Mutations in a minibinder against 2-C-methyl-D-erythritol 2,4-cyclodiphosphate synthase

The target was 2-C-methyl-D-erythritol 2,4-cyclodiphosphate synthase from Pelotomaculum thermopropionicum.

Target sequence: MRVGFGYDVHKLVEGRPLVLGGVSIPFVKGLLGHSDADVLAHAVMDALLGAAGAGDIGRHFPDNDGRYKGISSMKLLARVGDILSRQGLAVVNIDSVVVAQGPKLSPFIEEMQKRMAGALQIQPSQVSVKATTTEGLGFAGKGEGIAAYAVALVHKTGQAAT

Starting binder sequence: GELEALIEEYKDYIKSIPEQLPDLIKYVKKNKGKDEKKLRKFVKQFFRAMVKDHPEQADDFAEKMLDILLQ

Predicted structure:
Amino acid sequence: MRVGFGYDVHKLVEGRPLVLGGVSIPFVKGLLGHSDADVLAHAVMDALLGAAGAGDIGRHFPDNDGRYKGISSMKLLARVGDILSRQGLAVVNIDSVVVAQGPKLSPFIEEMQKRMAGALQIQPSQVSVKATTTEGLGFAGKGEGIAAYAVALVHKTGQAAT
Amino acid sequence: GELEALIEEYKDYIKSIPEQLPDLIKYVKKNKGKDEKKLRKFVKQFFRAMVKDHPEQADDFAEKMLDILLQ
């Protein structure tokens, strides 16, 4: 068994789409970033890469590489799944939290779990997404950004990629 | 008025009006007379996110709402 942890944060700006866990969410602000700025997917990728001892998202998908401009984080997450599989690792479970004052995220959580699980070719029951506010405190509470945390547990399958 | 009538016309597609709709209206009015192509694209993306199973109705609602707000 191996554990990994991921954290990511992105600035909220008006007039950009909001994508979390591969789900487009109706909101007047969206996250600023190089890809689709899916902060939850990025935290999950860093947790998985950390569990594999394979560094972080920036090592595998550099910001200065034009191939990744605007790319869906679900495609990047699928590539992280391939990295794990080639190392003979399988996901046991993923737990995560999104820290946001708004919008209300509960209507979208199930679909986030389904989409991330689909990208990793695992069951939705292996992916848990939770949301919380900061009670109006700090950058998240003031609506300036959204943060995400993720923990991943992986295990050796006895099969390395061949 | 016109906006309330539009919302009623589309209620079967947007039955659970997100609490973000007043903020969207404010955003559209604030950006009137600026990059209209970018504004229309964003508003369409907003409603497509809200009404995922009916993208043509989402686009139609977005255009009609913009026409009301930008007159």
């Amino acid at each position: 068994m191996r554990v990994g942890f991921g954290y990511d944060v992105h600035k909220l700006v008006e007039g950009r789409p909001l994508v979390l866990g591969g789900v487009s969410i109706p909101f007047v602000k969206g996250l600023l970033g190089h890809s689709d700025a899916d902060v939850l997917a990025h935290a999950v990728m860093d947790a998985l890469l950390g569990a594999a001892g394979a560094g972080d998202i920036g090592r595998h998908f550099p910001d200065n590489d034009g191939r990744y401009k605007g790319i869906s984080s679900m495609k990047l997450l699928a590539r992280v799944g391939d990295i794990l599989s080639r190392q003979g690792l399988a996901v046991v479970n993923i737990d995560s939290v999104v820290v946001a004052q708004g919008p209300k995220l509960s209507p979208f959580i199930e679909e986030m779990q389904k989409r991330m699980a689909g990208a990793l070719q695992i069951q939705p029951s292996q992916v848990s997404v939770k949301a919380t506010t900061t009670e109006g405190l700090g950058f998240a509470g003031k609506g300036e950004g959204i943060a995400a945390y993720a923990v991943a547990l992986v295990h050796k399958t006895g099969q390395a990629a061949t | 008025g016109e906006l309330e009538a539009l919302i009623e016309e589309y209620k079967d597609y947007i039955k659970s009006i997100p609490e973000q709709l007043p903020d969207l209206i404010k955003y559209v009015k604030k950006n009137k007379g600026k990059d209209e192509k970018k504004l229309r694209k964003f508003v369409k993306q907003f409603f497509r996110a809200m009404v995922k199973d009916h993208p043509e109705q989402a686009d139609d609602f977005a255009e009609k709402m913009l026409d009301i707000l930008l007159q």

All structures and outcomes below are model predictions, and none was checked by experiment.

1. D23E+L24Q ranked far worse than the starting design, the first incumbent. Binder D23 and L24, in helix 2, had both rested against target V28, and the mutant could not be placed reliably on the target. Putting a polar amide where leucine had met valine was the likelier cause, although the mutations were not separated.

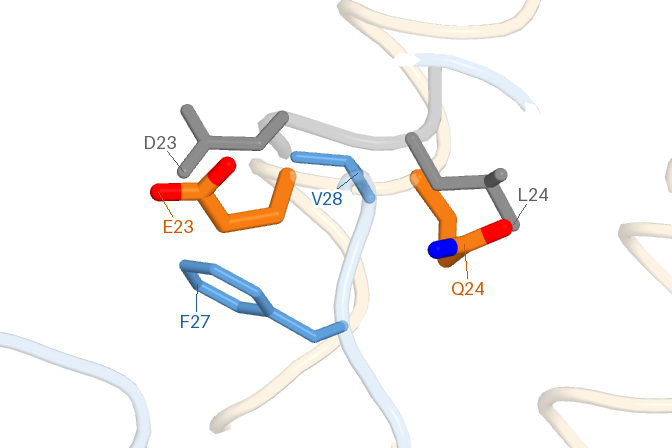
D23E+L24Q near target F27 and V28, with old side chains in gray, new ones in orange and target residues in blue. Throughout, dashed lines are the polar contacts of just the one model drawn; only those that persist from model to model count as bonds in the text.

2. F42I+F46V scored far below the incumbent. In binder helix 3, F42 had covered target G15, R16 and V28, while F46 had lain against target P26 and F27. No dependable bound structure emerged. The smaller, branched replacements were still hydrophobic, which suggested that this surface needed the reach or flat face of a ring.

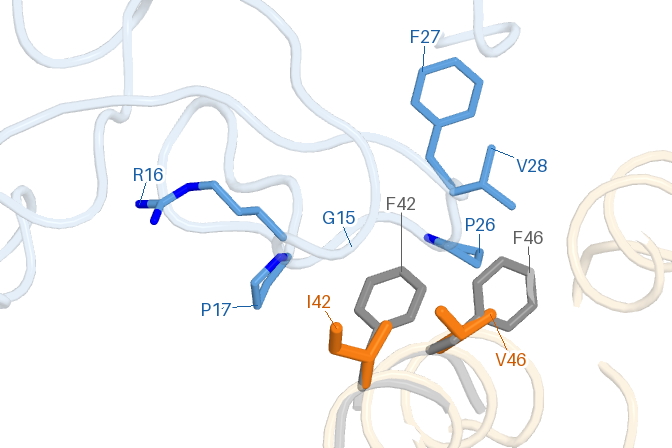
F42I+F46V laid onto the earlier design's pose, with target G15, R16, P17, P26, F27 and V28.

3. E19D+D23N ranked about level with the incumbent, which stayed. In helix 2, binder E19 had only grazed target K104, and D19 made no lasting contact. N23 leaned on target V28 as aspartate had, so the charge there seemed dispensable. Elsewhere, binder Q20 reached target P103, and binder K52 lost its hydrogen bond to the backbone of target S24.

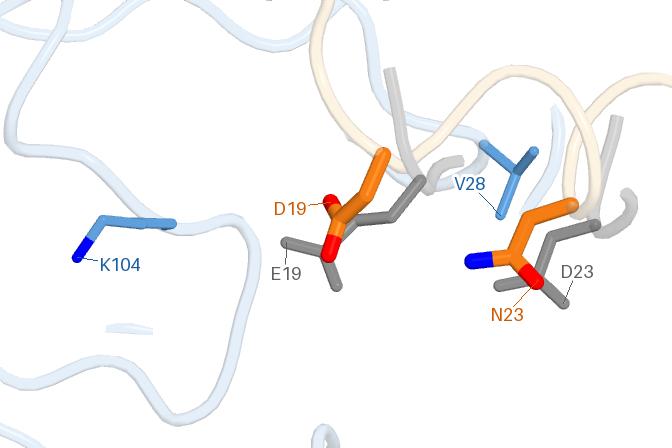
E19D+D23N with target V28 and K104.

4. Y27E+F42N was predicted to bind far worse. Binder Y27, in helix 2, had lain over target E14 and G15, next to the patch covered by binder F42, and without these rings the binding mode was uncertain. Both mutations gave up nonpolar surface, and the new glutamate may also have been repelled by target E14.

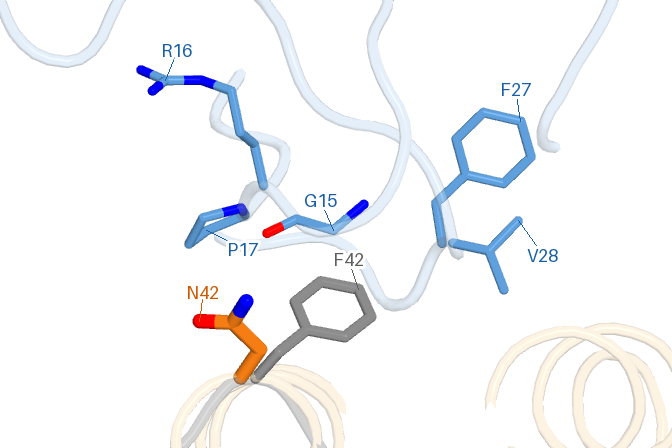
F42N laid onto the earlier design's pose, with target G15, R16, P17, F27 and V28.

5. F46I+K52W ranked far below the incumbent. Binder I46 still touched target P26 but no longer reached target F27, and binder Y27 came away from target G15. In the loop after helix 3, W52 exchanged lysine's hydrogen bond to target S24 for contacts with target V23, F108 and E111. That added surface may not have made up for a poorer fit at the center.

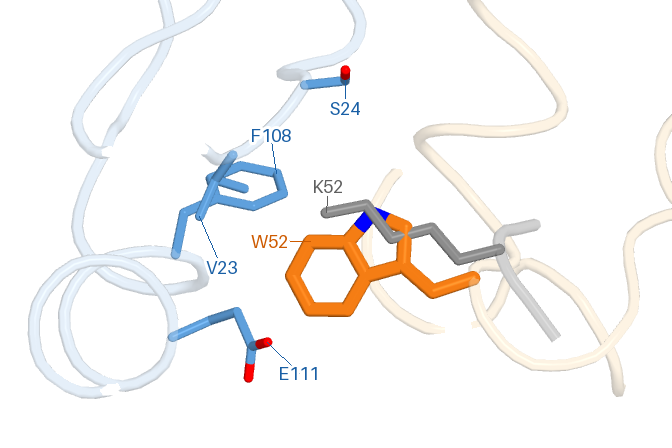
K52W with target V23, S24, F108 and E111.

6. Q20W+F42M was expected to hurt greatly. Binder Q20, in helix 2, had sat against target F27, and the mutant had no trustworthy placement. Tryptophan may have crowded that spot, or flexible methionine may have been a poor substitute for the F42 ring over target G15, R16 and V28.

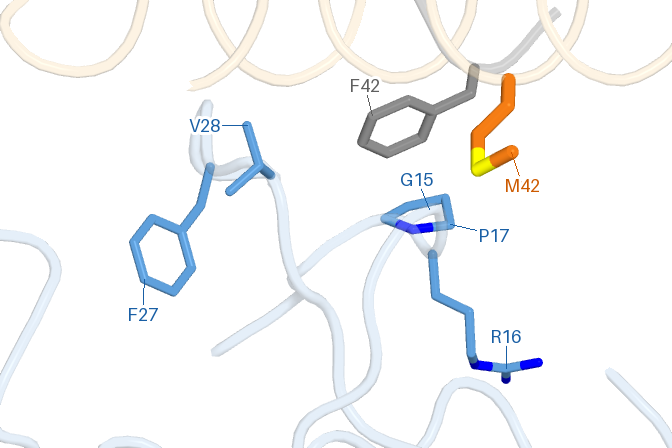
F42M laid onto the earlier design's pose, with target G15, R16, P17, F27 and V28.

7. Q20T+K52E scored about the same as the incumbent and was not kept. Binder T20 stayed against target F27 and added a hydrogen bond to the backbone of target P26, while E52 lost lysine's bond to target S24 and found no stable partner. Binder P18 and Q45 picked up target P26 and P17, respectively, as binder Y27 left target G15 and binder M50 left target P26. The gains and losses may have cancelled.

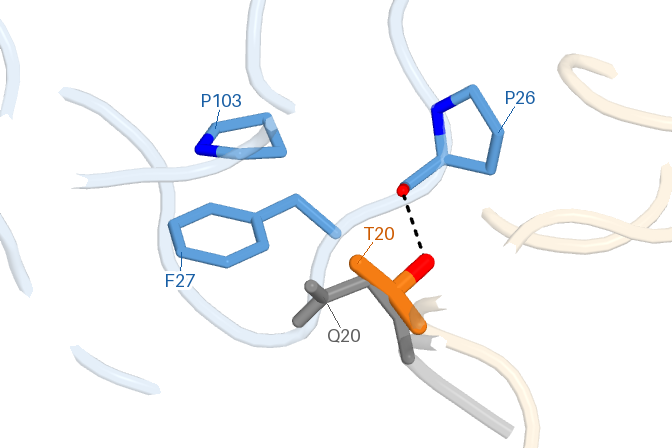
Q20T with target P26, F27 and P103.

8. P55T+A58T ranked worse. These helix 4 positions had no persistent contact with the target before or after, although the bond from binder K52 to target S24 disappeared. Threonine suits a helix less well than alanine, so an effect on the binder's own fold was plausible.

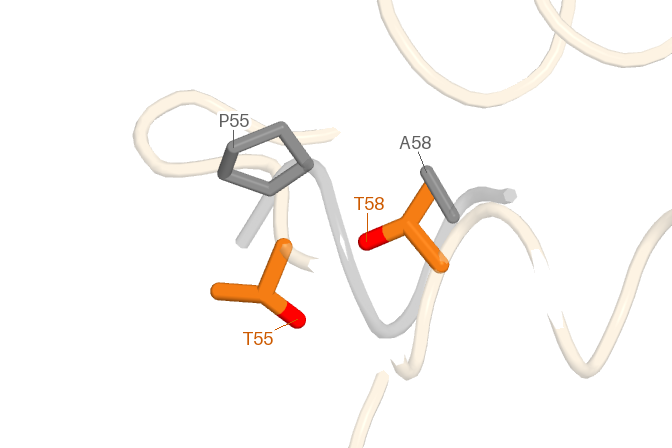
P55T+A58T, with no target residue close enough to be drawn.

9. D23E+K30R scored above the incumbent and replaced it. In helix 2, R30 kept the salt bridge that lysine had made with target E14, while E23 only brushed target V28. Binder loop residues S16 and I17 gained contact with target F108, and binder K52 lost its bond to target S24. Arginine's broad charged group may have paired better with the glutamate, but neither mutation was tested alone. The presence of D23E here also pointed to L24Q as the problem in mutant 1.

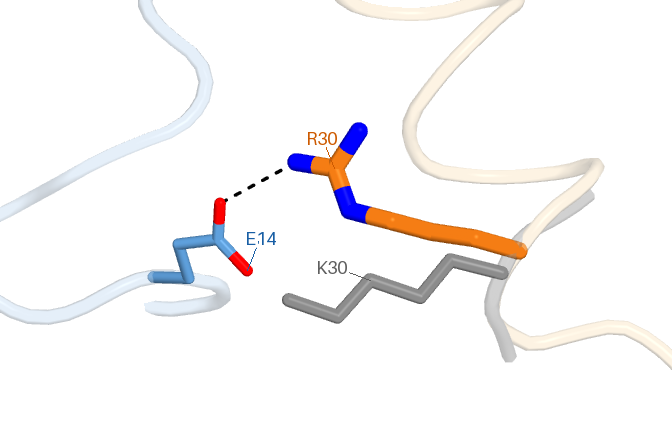
K30R with target E14.

10. A49I+K52A was predicted to bind far worse than the new incumbent. In helix 3, I49 met target S24, I25 and P26 just as alanine had, but binder M50 lost target P26, as though the larger side chain had wedged the helix away. Binder K52, which in this incumbent formed a salt bridge with target E111 near the like charge of target R115, gave way to an alanine with no steady partner. Either change could have contributed.

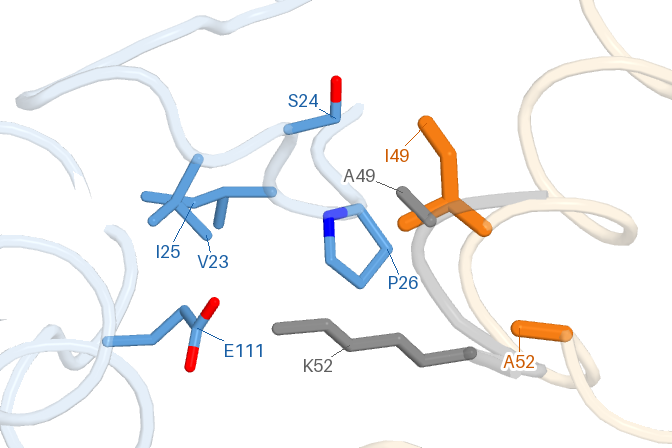
A49I+K52A with target V23, S24, I25, P26 and E111.

11. Y13D+S16Y scored far below the incumbent. Binder S16 had nestled against target P107 and F108, whereas Y16 held no contact, perhaps because the ring did not fit. Position 13, in helix 1, stayed off the target in both forms, so any cost of aspartate there was probably internal to the binder. Binder E23 settled onto target V28 without rescuing the mutant.

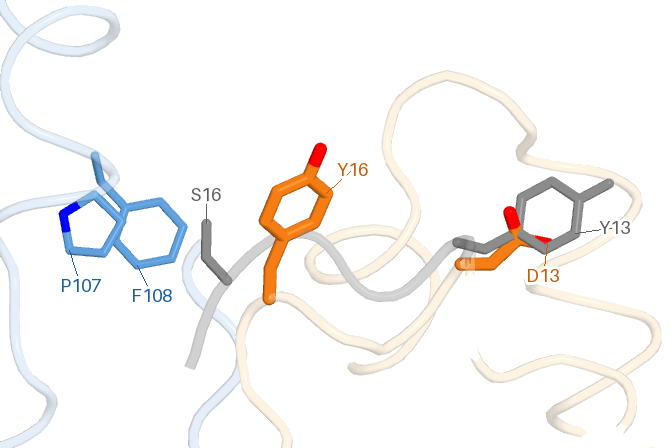
Y13D+S16Y with target P107 and F108.

12. I17Y+D53Q was expected to hurt. Binder I17 had touched target P26, P103 and F108; tyrosine lost P103, and neighboring binder S16 lost target F108, suggesting that the ring displaced the loop. Loop position 53 engaged the target in neither form. Binder K52 regained its bond to target S24, yet the incumbent stood.

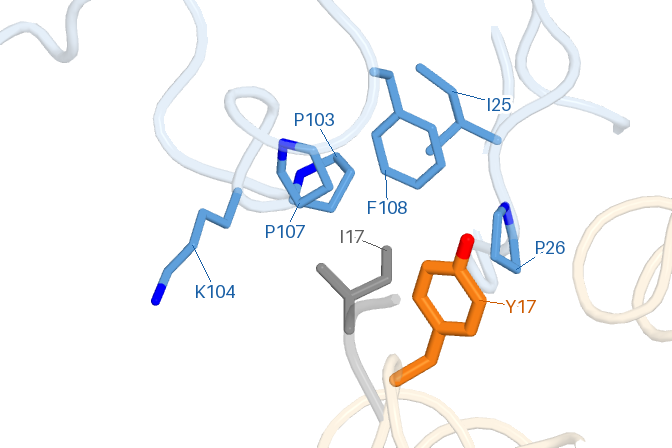
I17Y with target I25, P26, P103, K104, P107 and F108.

13. D12E+D53Q also ranked worse. Neither position 12, in helix 1, nor position 53 held a contact with the target before or after. Even so, binder S16 and I17 both left target F108 and I17 left target P26, while binder E23 moved onto target V28. The effect appeared indirect, and since mutant 12 shared D53Q, it could not be blamed on I17Y alone either.

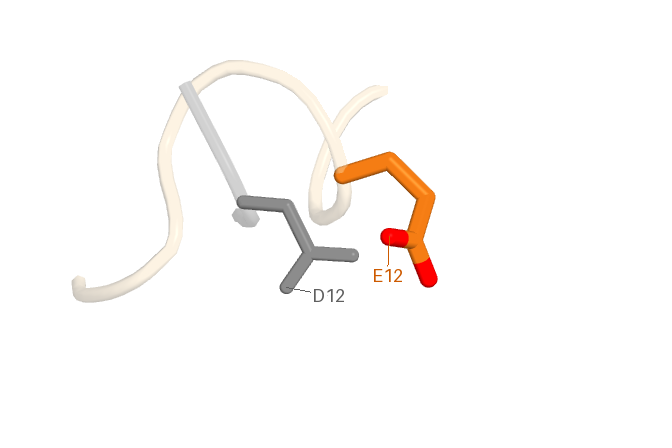
D12E, with no target residue close enough to be drawn.

14. E19A+F46L ranked far below the incumbent and gave no credible bound structure. Binder E19 had made only glancing contact with target K104, so suspicion fell on the loss of the F46 ring from target P26 and F27. As with valine and isoleucine earlier, an aliphatic side chain seemed an inadequate replacement.

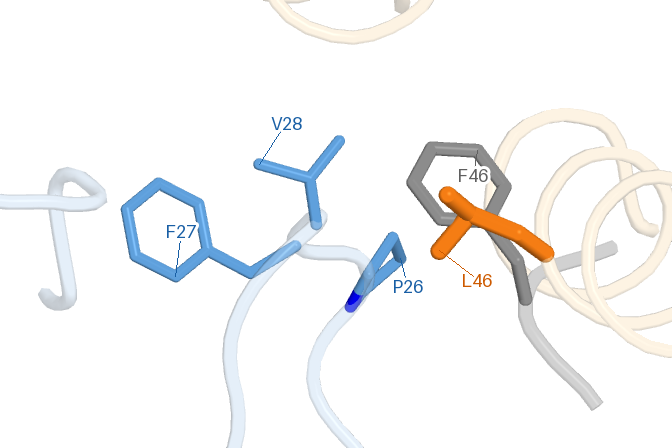
F46L with target P26, F27 and V28.

15. F42I+F46E was predicted to bind far worse. Both helix 3 rings were removed again, and the model could not settle on a placement. Besides thinning the cover over target G15, R16 and V28, the pair would have put a charge against nonpolar target P26 and F27, where shedding water is costly.

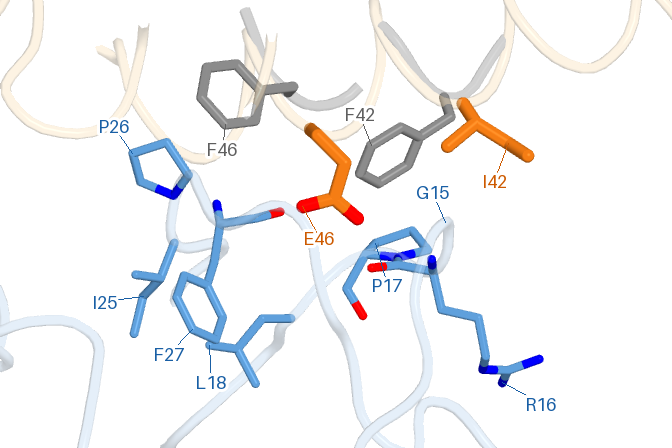
F42I+F46E laid onto the earlier design's pose, with target G15, R16, P17, L18, I25, P26 and F27.

16. I17A+K52P ranked better and became the incumbent. Binder A17 kept target P26 but gave up target P103 and F108. P52 had no regular contact, ending both the salt bridge to target E111 and the closeness to positively charged target R115. The lost contacts did not explain the gain; alanine may have eased crowding, or proline may have stiffened its loop.

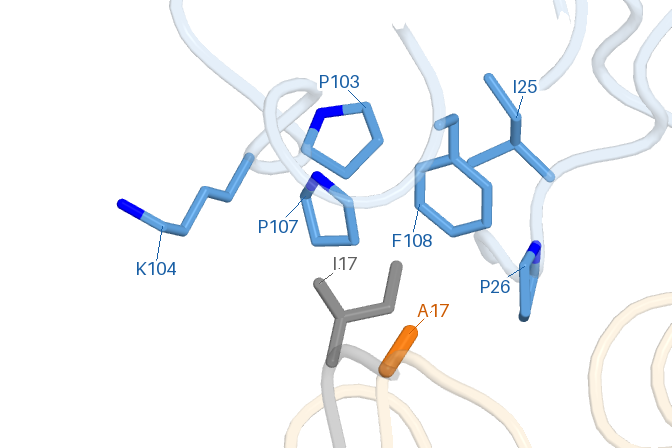
I17A with target I25, P26, P103, K104, P107 and F108.

17. A17F+Q45H scored far below that incumbent. Binder F17 kept target P26 and added target F108, H45 in helix 3 touched target P17 as glutamine had, and binder E23 closed onto target V28. These contacts offered no clear reason for the drop. Together with mutant 12, the result hinted that a ring was too bulky at binder position 17, although Q45H could also have been responsible.

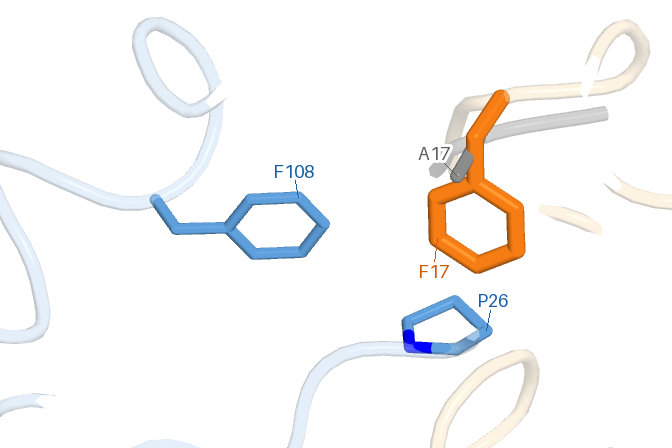
A17F with target P26 and F108.

The best design was mutant 16, which carried I17A+D23E+K30R+K52P. It ranked far better than the starting design, and its interface was predicted with confidence.

Final binder sequence: GELEALIEEYKDYIKSAPEQLPELIKYVKRNKGKDEKKLRKFVKQFFRAMVPDHPEQADDFAEKMLDILLQ

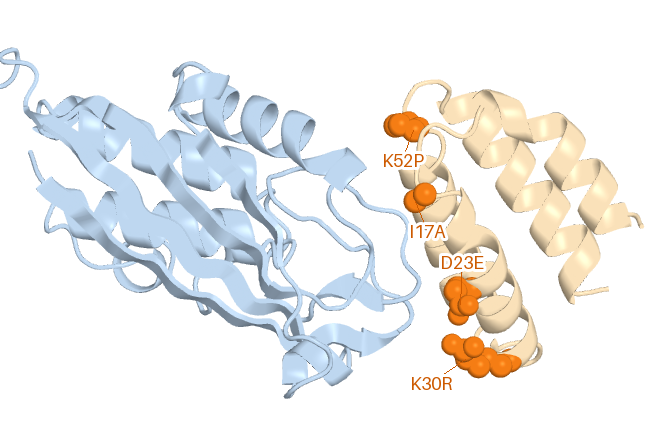
The whole final complex, with the target in pale blue, the binder in pale orange and the side chains that differ from the start as orange spheres.

The predictions favored a binder that covered the target's E14–P17 and S24–V28 stretches with closely fitted, mostly nonpolar side chains. Binder F42 on target G15, R16 and V28, and binder F46 on target P26 and F27, appeared central: every mutant that replaced either ranked far worse, though each carried a second mutation. Beside them, the favored arrangement had hydrophobic L24 on target V28, aromatic Y27 over target E14, G15 and V28, and a positive side chain at binder position 30, arginine in the best design, paired with target E14.

Small residues were favored at the edges: binder A49 against target S24, I25 and P26, binder A17 against target P26, and binder S16 against target F108. Binder M50 on target P26, Q45 on target P17 and Q20 on target P26 and F27 completed the interface. There was latitude for threonine at binder position 20, asparagine or glutamate at 23, and proline or glutamate at 52, whose polar contacts seemed unnecessary. The predictions argued against polar or charged replacements in the nonpolar center, added bulk at binder positions 16, 17 and 49, and assuming that positions away from the target could be changed without cost.